Side chains at the interface of a minibinder and a DUF7426 protein

We start with a 91-residue minibinder that lays its beta sheet against a DUF7426 domain-containing protein from Microbacteriaceae. Every structure and every change in binding here comes from computation, and none has been confirmed by measurement.

The target sequence: MTVSGAVDFAQWAAPDLVLTLGERVYNVVPPSVEQARKVIALAARGEVNLRIVRGKIPEAAQQVLATIGPLERPGLGDAAAQMMADGIPVETIDRMHYYAIFYWTRGKEYADALAVALWAPRADAPDGGDGPAPKARARSPRRSGRNTA

The starting design: SPPEIYLLMMKKLHKNKDGSITEYTVYVDLFIDADGEDVEAIVYFTSGKRKESYYFESDEISDVTDDNVNDVMNEIYEKAKKQFKKDVDAQ

Computed backbone of the complex, before any changes:
């Protein structure tokens, strides 16, 4: 809705990320420009560590990572303090933070898929069949930087 | 000045040799360190379980200016796409 001479942008603002844990609901505000840079650097590190991207963490990302405090959770903003006050285990808070990092950088579909891959209970097949092995095999022969002229 | 990181996401369709169509989500990340000396890019293609990534260093990336970031990222995408098609079609 617009007031004469001014534009009310609230109706088009980027929505919060809503995280639920049982009956608790946490509204995570989209990161500011400064926090977003930290979130992107954390995602870049995560993708290298998870072997989604081969090679080293890019220099720009390492420089940004150096500015992140050891207890800082840029992907959760003020919601991190709310989670702690509610007594949420630190491991669960860190999983929510990791999810939020990829949600902000890559979107819901990517973040959901990664969460399933990392944390879903494993339905291990006794026959050792086609489960996760094709994914790992398809990724391992590739190296970053192969696309040179 | 602080390091700069740019992200681009797009969805692309690829027609396989058997006539089927696979949708890939493509991410282009462009990293510029504080000095501007280390410019790096990563392009990766995902579809279900398939993931392919391609890394580029400064000498493979056009000089970045305030006005051409999108063009540089698309150029990097096109380089990666060429190799991606070779890799996928060779299977």
């Amino acid at each position: 809705m617009t007031v004469s001479g001014a534009v009310d942008f609230a109706q088009w603002a980027a929505p919060d990320l809503v995280l639920t844990l049982g009956e608790r609901v946490y509204n995570v505000v989209p990161p500011s420009v400064e926090q977003a840079r930290k979130v992107i650097a954390l995602a870049a590190r995560g993708e290298v560590n998870l072997r989604i991207v081969r090679g080293k963490i890019p220099e720009a990302a390492q420089q940004v990572l150096a500015t992140i405090g050891p207890l800082e959770r840029p992907g959760l903003g003020d919601a991190a303090a709310q989670m702690m006050a509610d007594g949420i285990p630190v491991e669960t808070i860190d999983r929510m933070h990791y999810y939020a990092i990829f949600y902000w950088t890559r979107g819901k579909e990517y973040a959901d898929a990664l969460a399933v891959a990392l944390w879903a209970p494993r339905a291990d097949a006794p026959d050792g069949g086609d489960g996760p092995a094709p994914k790992a095999r398809a990724r391992s022969p590739r190296r970053s930087g192969r696309n040179t002229a | 000045s602080p390091p700069e990181i740019y992200l681009l996401m797009m969805k692309k369709l690829h027609k396989n040799k058997d006539g089927s169509i696979t949708e890939y989500t493509v991410y282009v990340d462009l990293f510029i360190d504080a000095d501007g000396e280390d410019v790096e890019a990563i392009v990766y293609f995902t579809s279900g379980k398939r993931k392919e990534s391609y890394y580029f260093e400064s000498d493979e990336i056009s000089d970045v200016t305030d006005d051409n970031v999108n063009d540089v990222m698309n150029e990097i995408y096109e380089k990666a796409k060429k190799q991606f098609k070779k890799d996928v079609d060779a299977q």

At one end of the interface, the binder's Pro3, Ile5 and Phe31 rest on a largely nonpolar patch that includes target Ile40, Pro58, Ala60 and Val64. Nearby, binder Asp33, Asp38 and Glu40 lie around target Glu59. Further along, binder Tyr27, Asp29 and Tyr44 meet target Arg106, and the fourth strand reaches the target's arginine-rich tail. At each step we compare one replacement with the template, meaning the best design so far.

1. With S53A, the predicted interface is about as good as the template's. Binder Ser53, on the fourth strand, only grazes target Ile52 and Val53. Alanine does likewise, also brushing target Arg137 and Arg139 as the binder shifts. The hydroxyl seems to contribute little in this setting, and we keep serine.

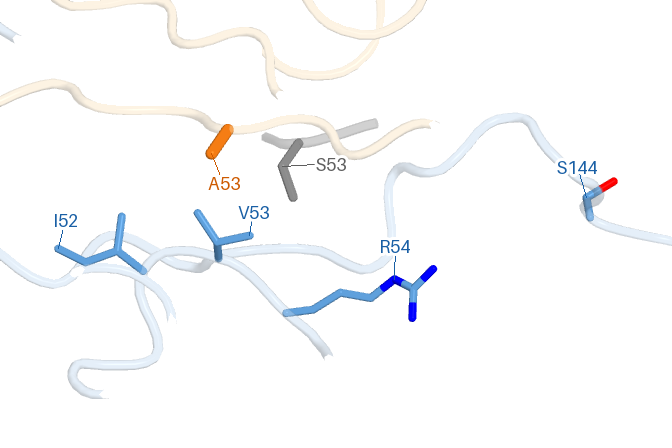
S53A near target Ile52, Val53, Arg54 and Ser144, with the old side chain gray, the new one orange and the target's residues blue. Here and below, any dashes link polar atoms that lie close in one sampled model; the discussion ignores those that don't recur across predictions.

2. For Y27T, the predicted effect on binding is favorable. Tyrosine, on the binder's second strand, lies against target Arg106, whereas threonine only skims Arg106 and its neighbor Thr105. The binder resettles, bringing its Met9 onto target Arg106, its Phe31 onto target Ile40 and its Glu52 into a salt bridge with target Arg137. Removing the bulky ring may let the sheet seat better. Thr27 joins the template.

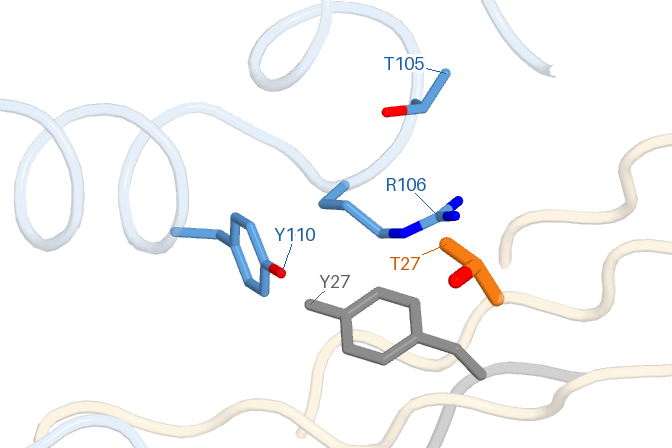
Y27T beside target Thr105, Arg106 and Tyr110.

3. When we make G48K, the computed affinity is preserved. This binder loop residue hydrogen-bonds to target Glu109 through its backbone, which either amino acid can do. Lysine adds some packing against that glutamate but forms no salt bridge, despite the opposite charges. Glycine stays.

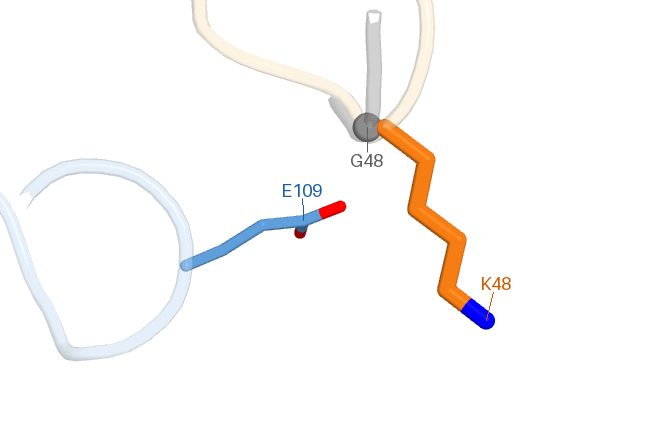
G48K beside target Glu109.

4. Our model estimates that D87S leaves binding essentially unchanged. In the template, Asp87 on the binder's helix forms a salt bridge with target Arg139. Serine has no lasting contact, and as the binder moves, the bridge from its Glu52 to target Arg137 goes too. These pairings with the tail appear to be worth little. We retain Asp87.

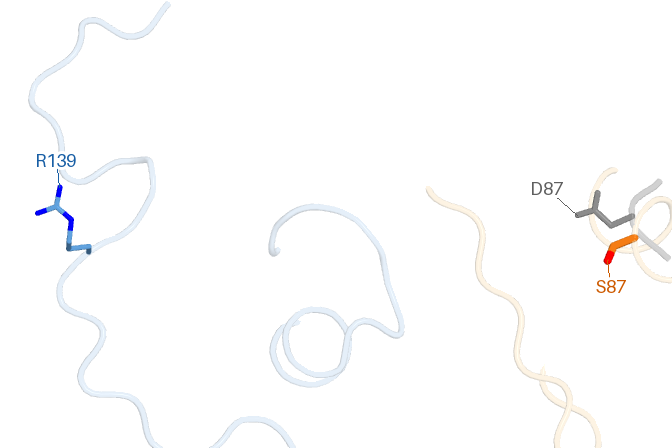
D87S with target Arg139.

5. In terms of predicted binding, T27S is neither a gain nor a loss. Both small side chains make only glancing contact with target Thr105 and Arg106, so threonine's extra methyl group seems dispensable here. That fits the idea that the earlier gain comes from shedding the ring. The template keeps threonine.

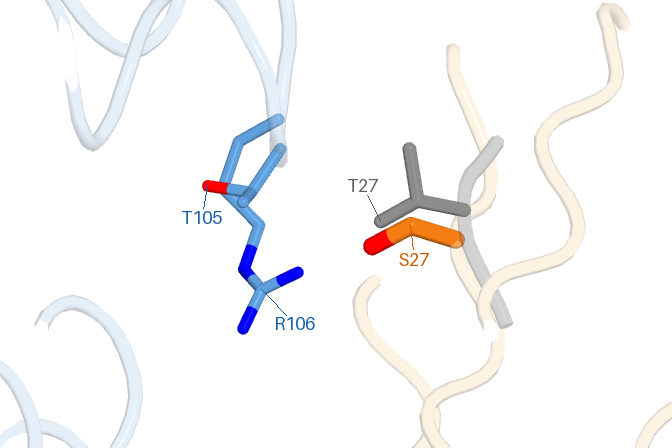
T27S beside target Thr105 and Arg106.

6. With D33S, the binder is predicted to hold the target more tightly. Asp33, in a binder loop, touches target Glu59 and Ala60, placing one negative charge close to another. Serine still rests against Glu59, and it is polar without being charged, so relief of repulsion is the likely explanation. Binder Tyr55 also picks up a contact with target Pro141. We carry Ser33 forward.

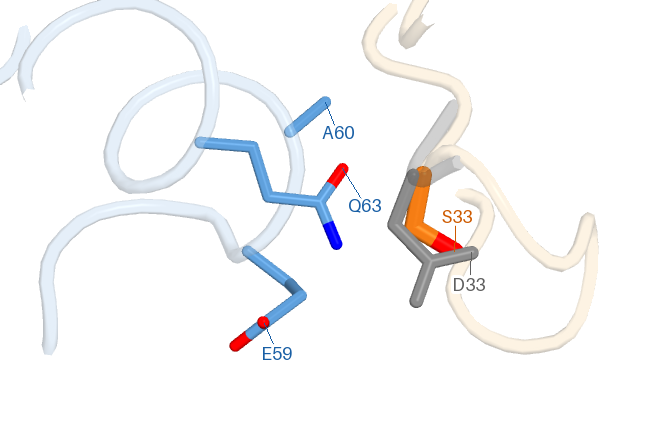
D33S near target Glu59, Ala60 and Gln63.

7. P3M gives a modelled interface far worse than the template's. Binder Pro3 sits against Ala60, Gln63 and Val64 on a target helix. Methionine keeps the latter two but loses Ala60, and binder Tyr55 leaves target Pro141. Proline's compact ring probably both fits this surface and steadies the binder's opening loop, in a way that a long, flexible chain cannot. Proline remains.

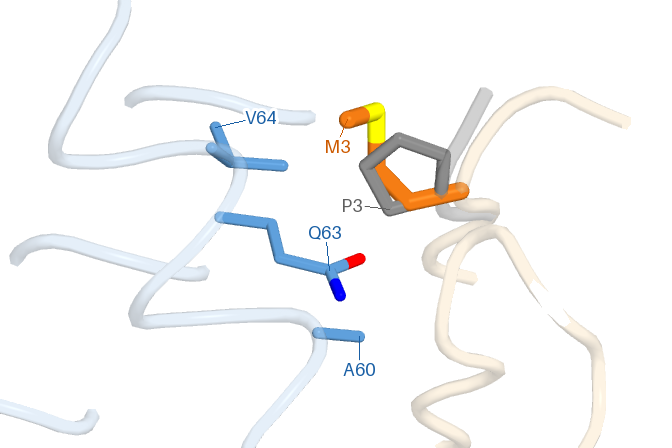
P3M against target Ala60, Gln63 and Val64.

8. The computed effect of F31L on binding is unfavorable. From the binder's second strand, phenylalanine spans target Ile40, Ala44, Pro58, Ala60 and Ala61. Leucine reaches only Pro58, and the contact of binder Tyr55 with the tail also lapses. Being hydrophobic is apparently not enough: the broad aromatic ring covers surface that leucine leaves bare. We stay with Phe31.

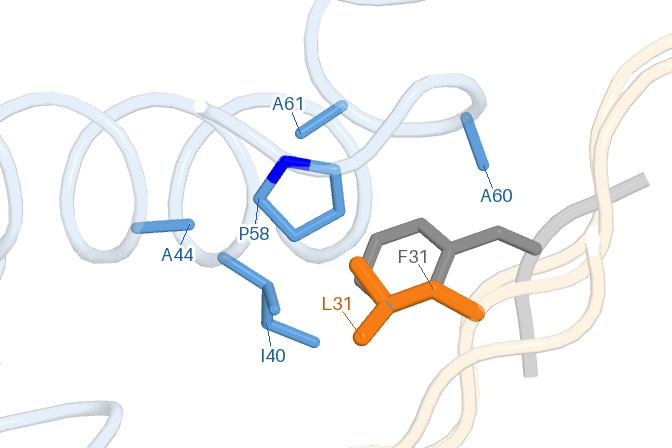
F31L among target Ile40, Ala44, Pro58, Ala60 and Ala61.

9. With E52V in place, the expected affinity holds steady. Glu52, on the binder's fourth strand, pairs with target Arg137, while valine finds no stable partner. Binder Tyr55 again parts from target Pro141, here at no evident cost. Contacts with the tail look expendable, perhaps because it is mobile and exposed to water. The template is unchanged.

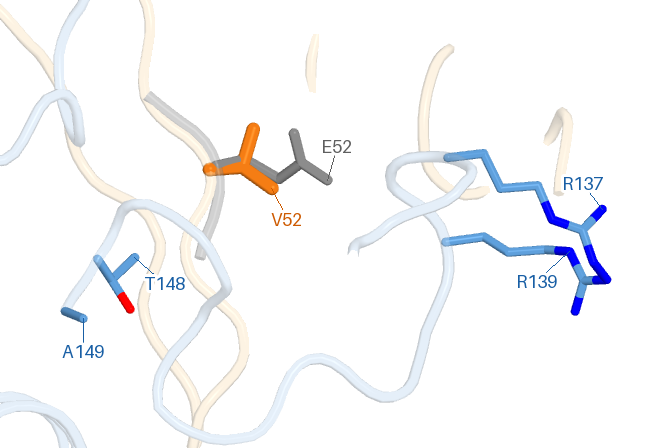
E52V with target Arg137, Arg139, Thr148 and Ala149.

10. Our model estimates that I5Y sharply diminishes binding. Ile5, on the binder's first strand, nestles among target Ile40, Ala41, Ala60 and Val64. The tyrosine variant cannot be placed reliably on the target, so we have no new contacts to read. A reasonable inference is that the ring is too large for this space between helices. Isoleucine stays.

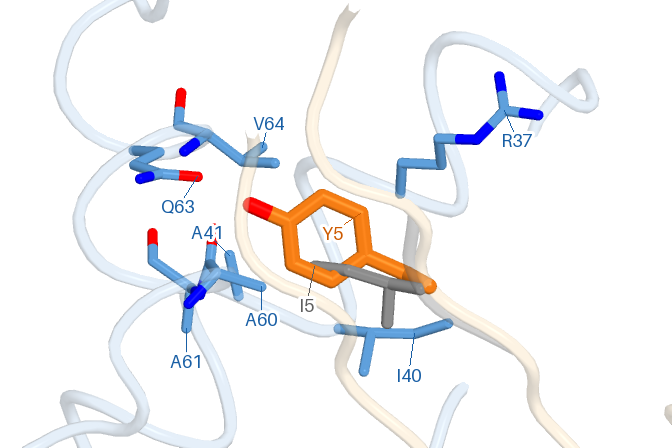
I5Y laid onto the template's pose, with target Arg37, Ile40, Ala41, Ala60, Ala61, Gln63 and Val64.

11. In terms of predicted binding, I5E is a large setback from the template. Isoleucine's nonpolar contacts again give way to a complex too uncertain to interpret. Glutamate would have to shed water to enter this hydrophobic patch, which is probably costly. Taken with the tyrosine result, this suggests that both size and nonpolar character matter, and we keep Ile5.

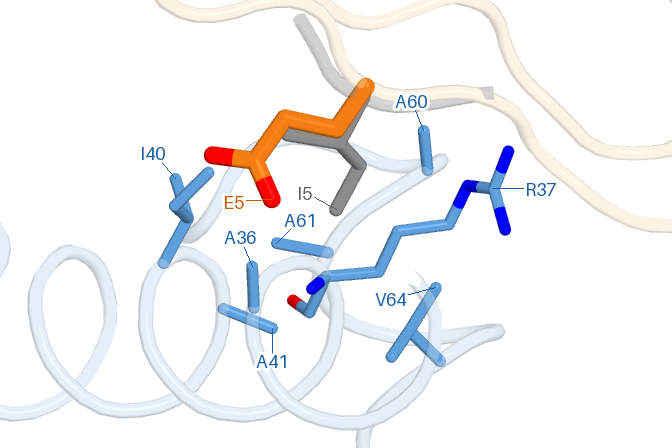
I5E laid onto the template's pose, with target Ala36, Arg37, Ile40, Ala41, Ala60, Ala61 and Val64.

12. With K51I, the design is expected to bind more tightly. Lysine, on the binder's fourth strand, touches target Ile52, Tyr110 and Ala136. Isoleucine keeps only Tyr110, but binder Ile42 now meets target Val53, and binder Ser53 hydrogen-bonds to the backbone of target Ile52. An uncharged, beta-branched residue may suit both the strand and its aromatic partner, helping the neighbors settle. Ile51 enters the template.

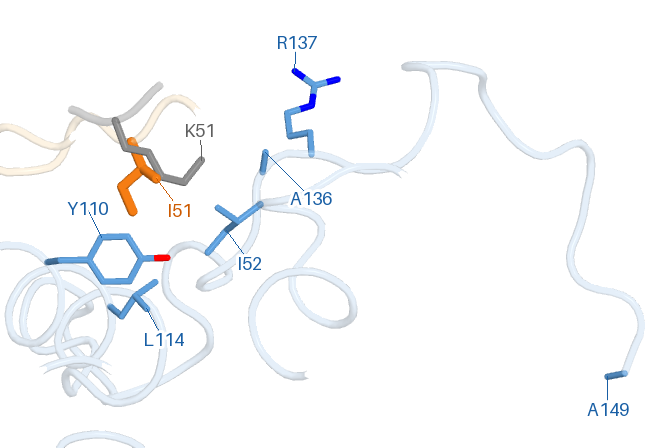
K51I with target Ile52, Tyr110, Leu114, Ala136, Arg137 and Ala149.

13. Y44V gives a predicted interface better than the template's. Tyr44, on the binder's third strand, hydrogen-bonds to target Glu47 and Arg106 and leans on target Val53. Valine gives up those bonds and lies against target Arg106 and Tyr110. The binder shifts, its Thr46 reaching target Glu109 while its Ile5 leaves target Ala41. As at position 27, a smaller residue may allow a better overall fit, here enough to outweigh lost hydrogen bonds. We adopt Val44.

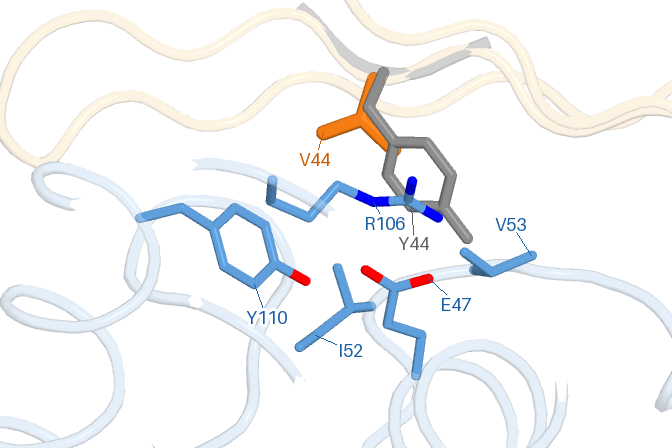
Y44V among target Glu47, Ile52, Val53, Arg106 and Tyr110.

14. For D38S, the computed effect on binding is neutral. Asp38, in a binder loop, holds its negative charge near target Glu59. Serine removes that charge and keeps the contact, with a shift in the binder's position. This resembles the replacement at position 33, and the contacts do not explain why only that one helps. Asp38 remains.

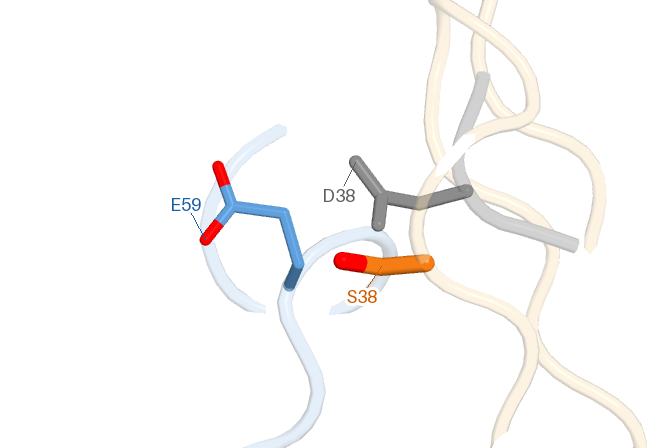
D38S beside target Glu59.

15. When we make K49N, the modelled affinity is about the same. Lysine, in a binder loop, rests on target Ala113, which the shorter asparagine hardly reaches. That contact seems to carry little weight, and the template retains lysine.

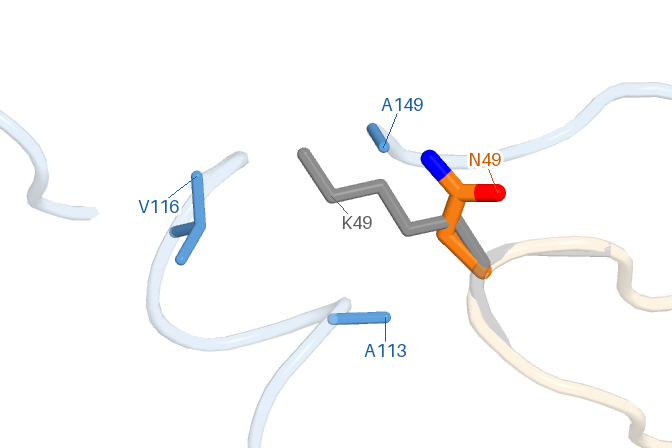
K49N with target Ala113, Val116 and Ala149.

16. Our model estimates that I51E weakens binding. Glutamate touches target Tyr110, as isoleucine does, and even adds a salt bridge to target Arg139 in the tail. Both lysine and glutamate rank below isoleucine here, which suggests a preference for a nonpolar side chain over either charge. We keep Ile51.

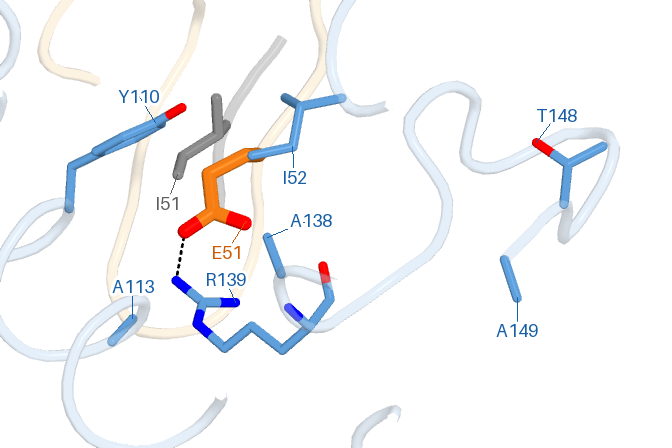
I51E with target Ile52, Tyr110, Ala113, Ala138, Arg139, Thr148 and Ala149.

17. In terms of predicted binding, T27E falls far behind the template. By now binder Thr27 lies against target Arg106 and hydrogen-bonds to it. Glutamate makes a salt bridge instead, but the binder moves, and its Met9, Val44 and Thr46 lose their contacts with target Arg106, Tyr110 and Glu109, respectively. The longer, charged side chain seems to gain its partner at the expense of the surrounding packing. Threonine stays.

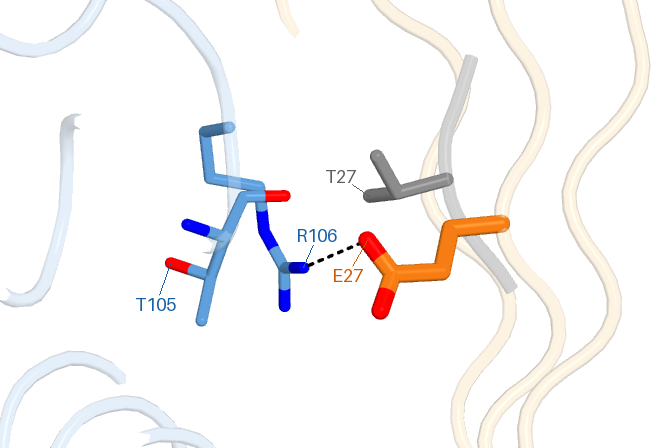
T27E beside target Thr105 and Arg106.

The best design overall carries Y27T+D33S+K51I+Y44V. It is predicted to bind far better than the starting design, and its interface is modelled with confidence.

Its sequence: SPPEIYLLMMKKLHKNKDGSITEYTVTVDLFISADGEDVEAIVVFTSGKRIESYYFESDEISDVTDDNVNDVMNEIYEKAKKQFKKDVDAQ

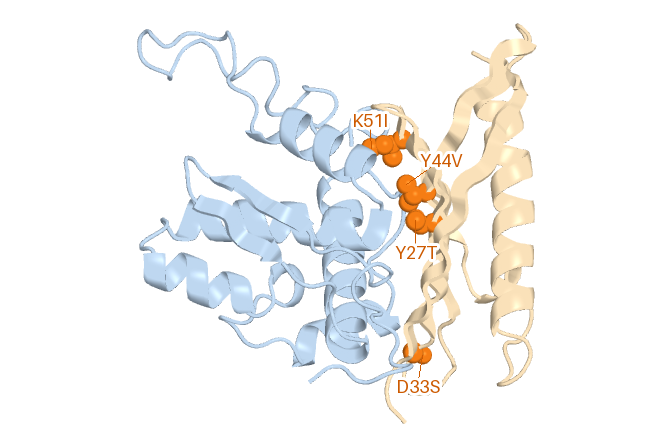
The whole final complex, with the target pale blue, the binder pale orange and the side chains that differ from the start as orange spheres.

So what does this target want from a binder? The predictions favor a closely fitted nonpolar anchor on the patch around target Ile40, Ala60 and Val64: a compact proline at binder position 3, a medium-sized aliphatic residue at 5 and an aromatic ring at 31. Every replacement tried at these positions lowers predicted binding, most severely at 3 and 5.

Around target Arg106 and Tyr110, they favor side chains of modest size: threonine or serine at binder position 27, valine at 44 and isoleucine at 51. Binder Asp29 supplies a salt bridge to Arg106 in both the starting and final designs, though no step tests it. Beside target Glu59, a neutral serine is preferred at binder position 33, while position 38 accepts serine or aspartate.

The predictions argue against tyrosine at binder positions 5, 27 and 44, against acidic residues at 5, 27 and 33, and against either charge at 51. They are largely indifferent to the replacements tried at 48, 49, 52, 53 and 87, and they give little reward for salt bridges to the target's tail. Above all, they appear to favor a sheet that sits snugly on the target's helices, even at the price of an individual hydrogen bond or salt bridge.